A binder for this site on a gamma-glutamylcyclotransferase family protein from Salisediminibacterium has a mixed surface to cover. Strands present valine, leucine and alanine among charged and polar neighbors, with a helix and the N-terminal tail nearby. The chemical problem is to bury the greasy groups while leaving the polar ones either a partner or access to water.

The target sequence is: MMNELYVFVYGTLMEGESNHHLLAHAKKTEKRAATNGFLVDTGNGYPALVETGETATYGEVYQIEESDLPSLDQLEGYSGPGNLTNLYERKVQLVKGESGREYAAIVYVFQTDRGMVPIPGNDWRKRQ

The binder is a nanobody, which starts as: EVQLVESGGGLVQAGGSLRLSCVASGITVEDSALAWYRQPPGNERDWVATIIEKEPLYADSVKGRFTVSRDNAKNTLYLQMNSLEPEDTATYYCWDLDRLIWGQGTLVTVSS

Backbone model:
């Protein structure tokens, strides 16, 4: 049992998005936060954060329990470090909330852009 | 097999200092996101500090008193604890955030 385990979400897990139900029980600690990386459109109805670069991607922060990770991992297609079948990789990244608070938060990322189209403004909510 | 082994805990007077060590095997400390957590008696584990690449982060309660660092040659994570207070009494755990692996913990008791 842990206090202060956090996830940064930037796509379909955000409040109002299609997969948010997986975080419905979790406390949102930042309605707007930023982390390094840029967003690409996968073309499949969801974005990916490319972890390289020095631009900011925007999203939300939630406080979770370690027991929440299996369902998030399943959604993100993550089966452990370096597994070749992984859709996203799970890592921990520095995230700064609009409150000024900094987090070491779990983030699901791509390591490269895979030739996908960047999302202007690096904000899934503004994709249109 | 990945293992994290903490050491350096003990009894210390308020205002004193301790350095905790977390020796890792099966992973490379330099390449890992590692954290210190502490569990006060009868309480949940609270975050203390995390080191991500070269960036340390600290809980507000320990900022300015605690320093997290790595010794890559010894594959060891350190927590330097200064100006200890009785509220710092806890079992201190090293945690691999990427693999979700805990060490066994080292007890720190701060007497007034």
């Amino acid at each position: 049992m842990m206090n202060e385990l956090y996830v940064f979400v930037y796509g379909t897990l955000m409040e109002g998005e299609s997969n948010h139900h997986l975080l419905a029980h979790a406390k949102k600690t930042e309605k707007r936060a930023a982390t390094n990386g840029f967003l690409v459109d996968t073309g499949n109805g969801y974005p990916a954060l490319v972890e390289t670069g020095e631009t900011a991607t925007y999203g939300e922060v939630y406080q979770i329990e370690e027991s929440d990770l299996p369902s998030l991992d399943q959604l993100e297609g993550y089966s452990g470090p370096g597994n070749l079948t992984n859709l996203y990789e799970r890592k921990v990244q520095l995230v700064k909330g609009e409150s000024g608070r900094e987090y070491a938060a779990i983030v699901y990322v791509f390591q490269t852009d895979r030739g996908m189209v960047p999302i202007p403004g690096n904000d899934w909510r503004k994709r249109q | 097999e990945v293992q994290l082994v903490e050491s350096g805990g003990g009894l210390v007077q308020a205002g004193g200092s301790l350095r905790l060590s977390c020796v890792a095997s099966g992973i490379t400390v330099e390449d890992s996101a590692l954290a210190w957590y502490r569990q006060p008696p009868g309480n949940e584990r609270d975050w203390v500090a995390t080191i991500i690449e070269k960036e340390p982060l600290y809980a507000d309660s320990v900022k300015g008193r605690f320093t997290v660092s790595r010794d890559n040659a010894k594959n060891t994570l350190y927590l330097q604890m200064n100006s200890l207070e009785p509220e710092d009494t806890a079992t201190y755990y090293c945690w691999d955030l990427d693999r979700l692996i805990w060490g066994q913990g080292t007890l720190v008791t701060v007497s007034s």

Every binding outcome here, like every structure, is a computational prediction rather than a measurement. Numbering runs sequentially along each chain and follows no antibody scheme. Each variant is made from the best design so far, called the reference.

In the starting model, the binder's framework holds the target's tail, M1 through E4. CDR2 lies across the target's strands, with I52 against target V92, Q93 and A104, and L57 against target L94, E102, Y103 and A104. CDR3 touches target V92 through L97 and reaches the helix through L100.

The first variant combines L57N with R99I, and it scores far below the reference. The calculation cannot place it reliably, so there are no new contacts to inspect. Asparagine puts a polar amide where leucine covered the target's strands, while the replaced arginine only grazed target P81. That makes position 57 the likelier cause, though the pair cannot settle it.

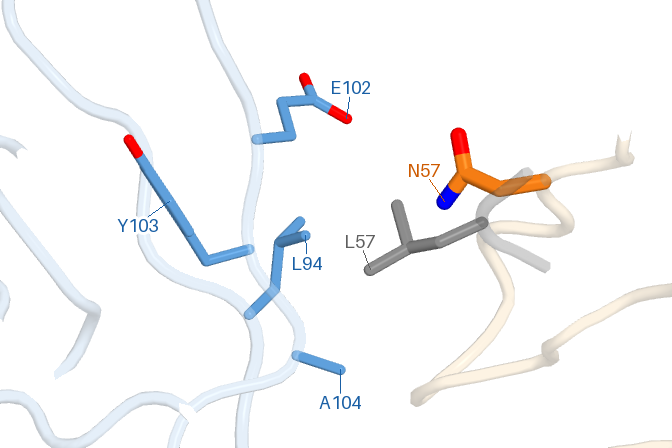
L57N beside target L94, E102, Y103 and A104, with the old side chain in gray, the new one in orange and target residues in blue. Dashes in these pictures mark polar contacts in a single prediction; the description keeps to bonds found in a majority of the models.

With L97P and L100A, predicted affinity decreases sharply. The two leucines covered target V92 and the helix residues E66 and L69, and no dependable binding mode emerges without them. Alanine offers much less nonpolar surface, and proline restricts the loop's backbone; either could be responsible.

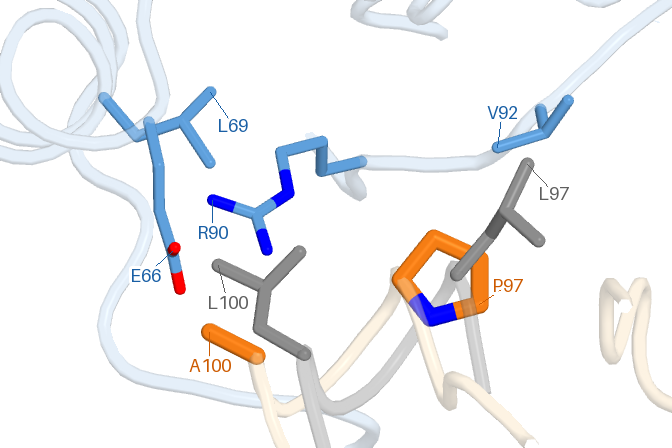
L97P and L100A with target E66, L69, R90 and V92.

Pairing L57V with L100P is strongly disfavored by the calculation, which again leaves the binder's position uncertain. Valine stays hydrophobic but may be too short to span target L94 and Y103, while proline may bend CDR3 away from the helix.

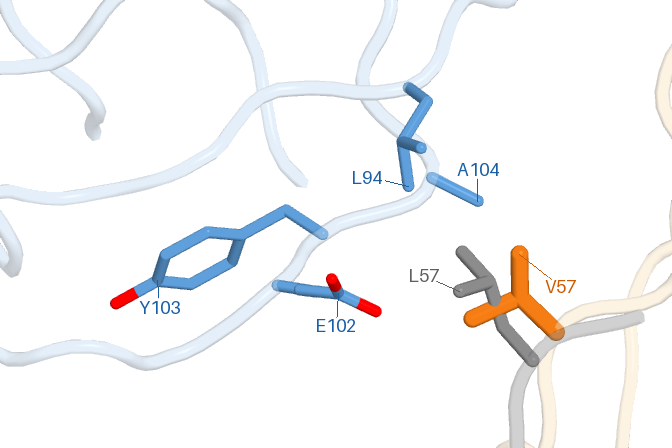
L57V facing target L94, E102, Y103 and A104.

D98R together with L100W is expected to hurt badly. In the reference, the backbone of binder D98 hydrogen bonds to target R90; the variant has no trustworthy pose. Placing a positive charge near that arginine could be costly, as could fitting a broad indole against target E66 and L69.

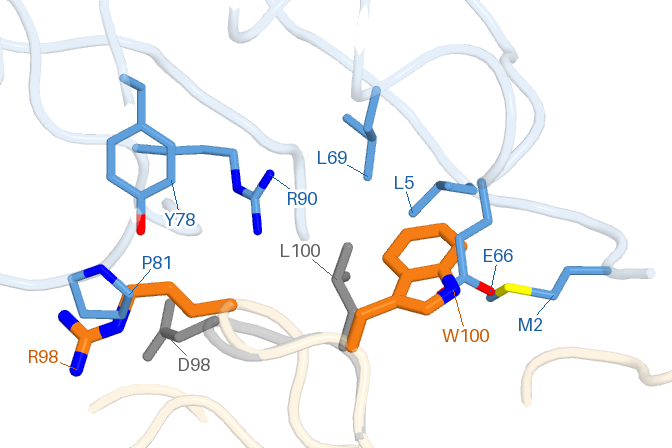
L100W and D98R laid onto the earlier pose, near target E66, L69, Y78, P81 and R90.

The variant carrying I52S and L57W underperforms by a wide margin in silico. Both original side chains touched target A104 and its strand neighbors, and now one becomes small and polar while the other grows much larger. A gap beside a bulge is plausible, but there is no reliable complex to confirm it.

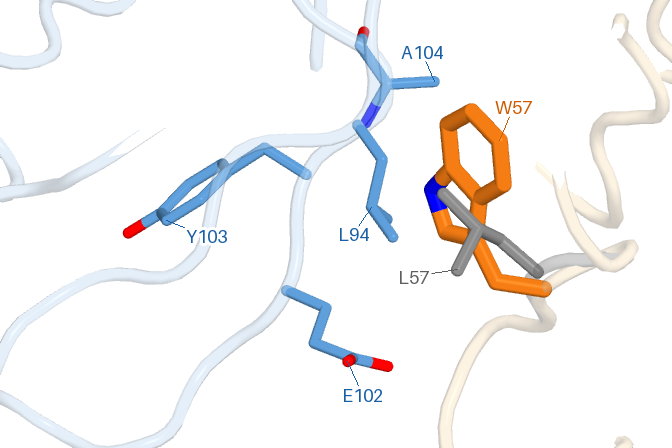
L57W superimposed on the earlier pose, with target L94, E102, Y103 and A104.

I52K alone scores far below the reference. Isoleucine rested on target V92 and A104, and the lysine variant finds no convincing placement. The likely difficulty is that a charged amine must shed water to sit on a nonpolar patch that gives it little in return.

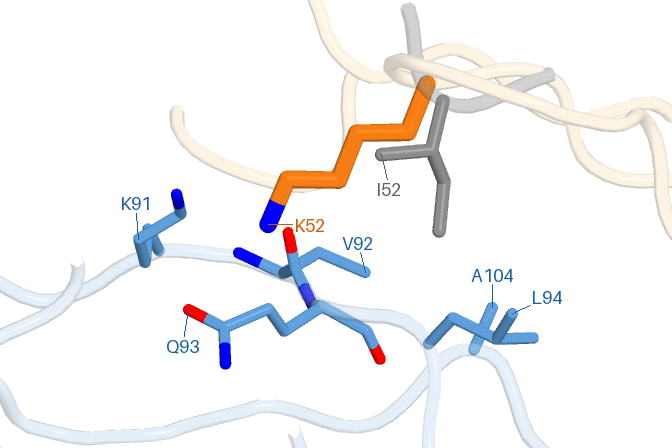
I52K laid onto the earlier pose, among target K91, V92, Q93, L94 and A104.

For the single edit L57F, predicted affinity decreases steeply, and the model no longer settles on a pose. Phenylalanine is also hydrophobic, so greasiness alone seems insufficient. Its flat, rigid ring may fit poorly where leucine nestles among target L94, Y103 and A104.

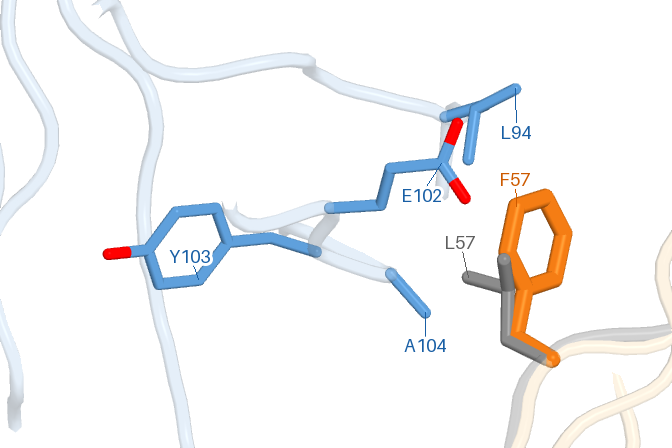
L57F overlaid on the earlier pose, beside target L94, E102, Y103 and A104.

L57Y is strongly disfavored by the calculation too. A hydroxyl could in principle find a polar partner around target E102, but no credible arrangement replaces the leucine's contacts. Taken with phenylalanine, this suggests that the spot is selective about shape.

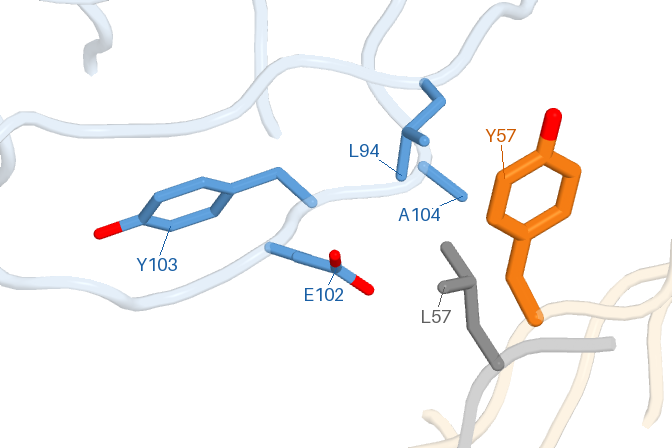
L57Y next to target L94, E102, Y103 and A104.

With I52V, predicted affinity increases greatly. Valine is one methylene smaller, yet it keeps the contacts with target V92, Q93 and A104 and adds L94. Its binder neighbor E53 now also rests against target L94 and hydrogen bonds to that residue's backbone. CDR3 gives up a hydrogen bond to target R90 and a contact with L69, so the inference is that a closer seating of CDR2 outweighs those losses. This variant becomes the reference.

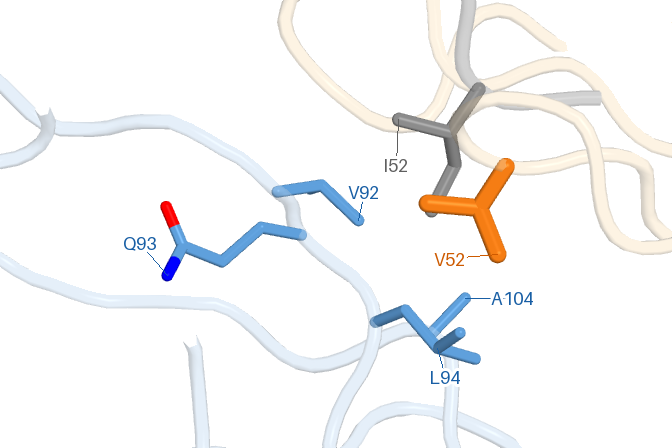
I52V against target V92, Q93, L94 and A104.

Adding Y58P and L97F is expected to help. Where leucine touched only target V92, F97 also reaches target L5, and its backbone hydrogen bonds to target R90. The framework gains contacts with the target's tail, although binder D98 loses its hold on target V92. The ring plausibly fills more of the hydrophobic surface. Position 58 makes no lasting target contact before or after, but proline could still matter by shaping CDR2. Both edits are carried forward.

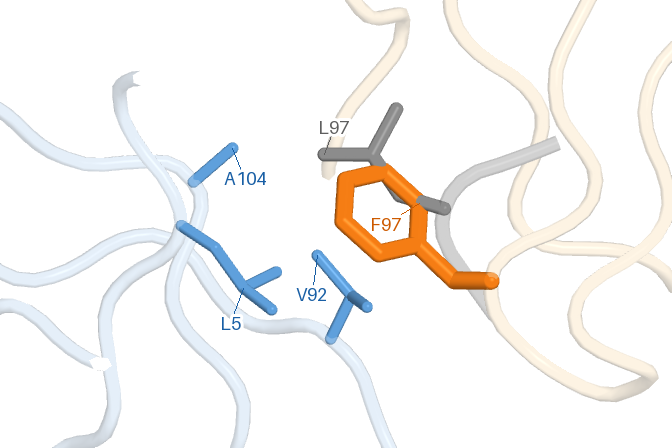
L97F with target L5, V92 and A104.

T50L with V52Q scores far below this new reference. Threonine sat against target A104, whereas the larger leucine only brushes it and V92. Glutamine hydrogen bonds to the backbone of target V92 and touches K91, but abandons Q93, L94 and A104. The whole binder shifts and loses contacts with target M1 and M2, suggesting that the longer side chains do not fit the original seating.

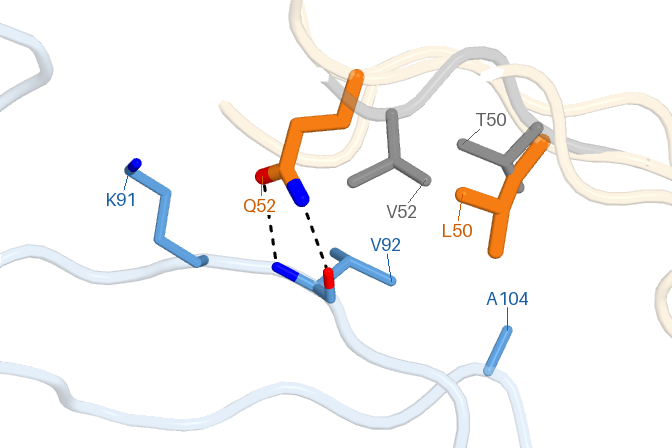
V52Q and T50L near target K91, V92 and A104, with the old binder laid onto the new pose.

L100Y underperforms heavily in silico. Locally it looks attractive: tyrosine keeps the leucine's contact with target L69 and adds hydrogen bonds to target D73 and R90. Across the interface, however, binder V52 loses target V92, and binder E53 no longer lies against target L94. The ring may gain its helix contacts at the expense of the fit on the strands.

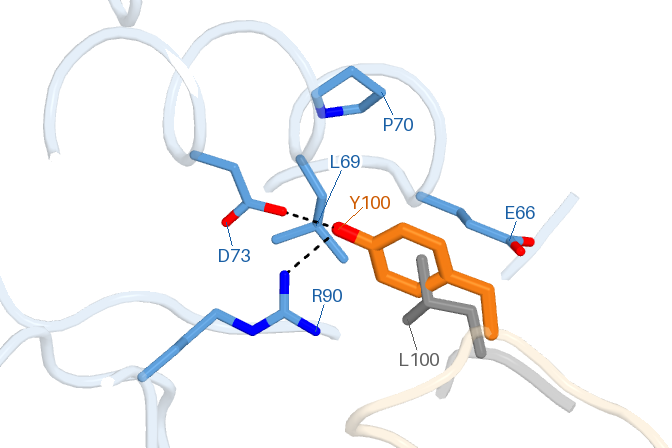
L100Y among target E66, L69, P70, D73 and R90.

When F97L is combined with L100F, predicted affinity decreases markedly. Position 97 falls back to touching target V92 alone, while F100 picks up target L5 and E66 alongside L69. Framework contacts with target M1 and M2 are lost. An aromatic ring apparently cannot be moved along CDR3 freely, even if it reaches the same target leucine.

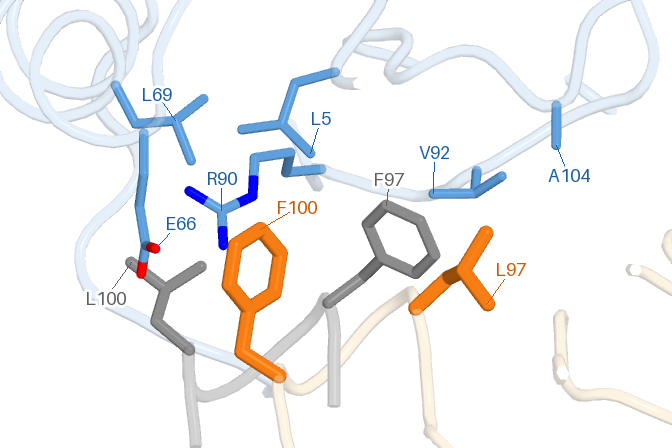
L100F and F97L with target L5, E66, L69, R90 and V92.

The pair W95F and D98L is favored by the calculation. F95 keeps the tryptophan's contact with target M2 but releases E66, which now hydrogen bonds to binder W102. L98 retains the backbone hydrogen bond to target R90, adds one to Y78, and lies against P81 and R90. A proline ring and the carbon stem of an arginine both offer nonpolar surface, which may explain why leucine suits this spot. Neither edit is tested alone, and both join the reference.

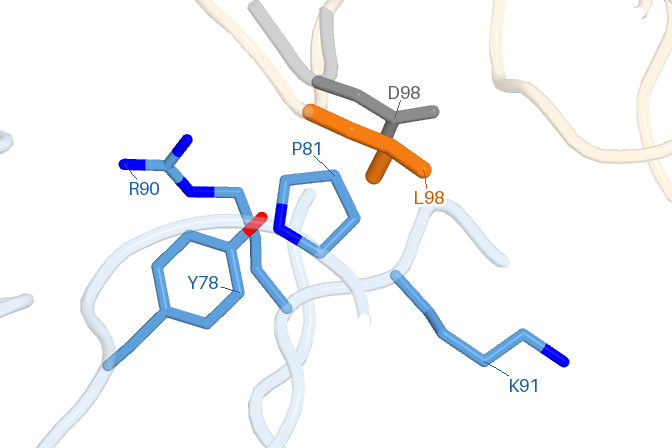
D98L beside target Y78, P81, R90 and K91.

L98H is expected to hurt a great deal. Histidine still touches target P81 and keeps the backbone bond to R90, but the packing against R90 and the bond to target Y78 disappear. Contacts along the target's tail also rearrange. A polar, planar ring seems a poor substitute for leucine's aliphatic branch here.

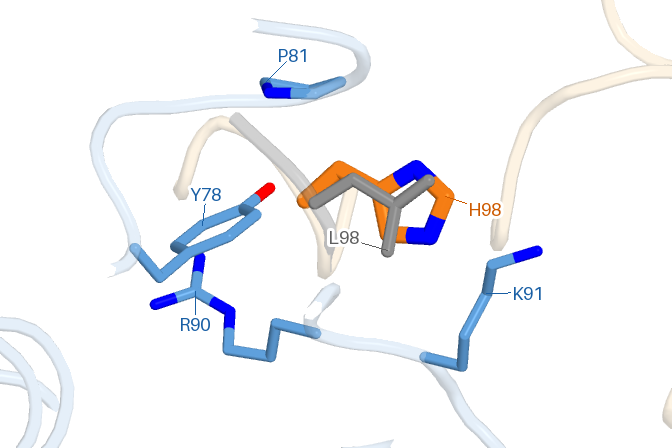
L98H beside target Y78, P81, R90 and K91.

A33R plus F95E scores far below the reference, with no reliable docking arrangement. The alanine touched target V92 and the phenylalanine touched target M2. Both edits therefore bring charge to hydrophobic partners, a probable penalty, and arginine also needs much more room than alanine.

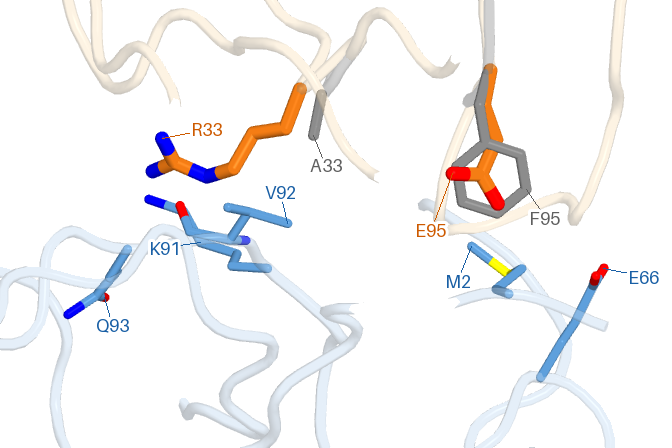
A33R and F95E laid onto the earlier pose, near target M2, E66, K91, V92 and Q93.

The combination of A33V and V52F is strongly disfavored by the calculation. The local contacts do not explain why: V33 still meets target V92, and F52 keeps the valine's partners while also touching target A104. Farther away, binder R45 loses its backbone hydrogen bonds to target M1 and N3, so extra bulk over the strands may disturb the grip on the tail.

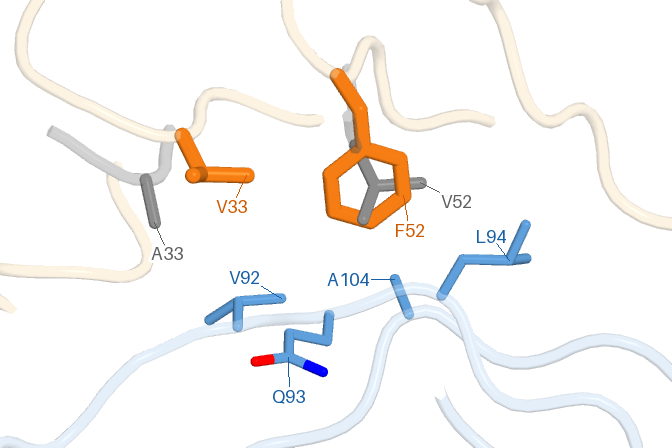
V52F and A33V against target V92, Q93, L94 and A104.

The best design overall carries I52V, Y58P, W95F, L97F and D98L. It far outperforms the starting nanobody in silico, and its interface is predicted with confidence.

Its sequence is: EVQLVESGGGLVQAGGSLRLSCVASGITVEDSALAWYRQPPGNERDWVATIVEKEPLPADSVKGRFTVSRDNAKNTLYLQMNSLEPEDTATYYCFDFLRLIWGQGTLVTVSS

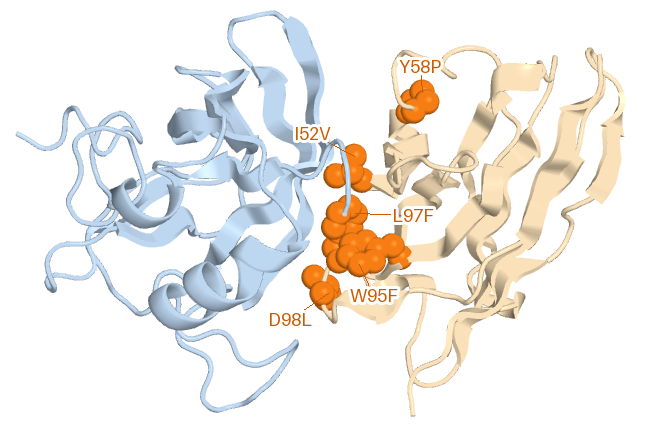
The whole final complex, with the target in pale blue, the binder in pale orange and side chains that differ from the start as orange spheres.

On the target's strands, the predictions favor compact side chains of closely matched size. That means valine at binder position 52, over target V92 and L94, and leucine at 57, over target Y103 and A104. Binder A33 and T50 stay small in the best design, although larger replacements appear only alongside other edits.

In CDR3, the favored combination is hydrophobic. It places phenylalanine at 95 against target M2, phenylalanine at 97 against target L5, V92 and I106, leucine at 98 against target P81 and R90, and leucine at 100 against target L69. Much of the polar recognition runs through backbone groups: binder 97 and 98 bond to target R90, binder E53 to the main chain of target L94, and binder R45 to the target's tail.

The predictions argue against charge on the nonpolar patches, aromatic rings at binder positions 57 and 100, histidine at 98, and added bulk around 52. They also discourage trading the overall fit for a new local hydrogen bond, since the best design holds the strands, the helix and the tail at once.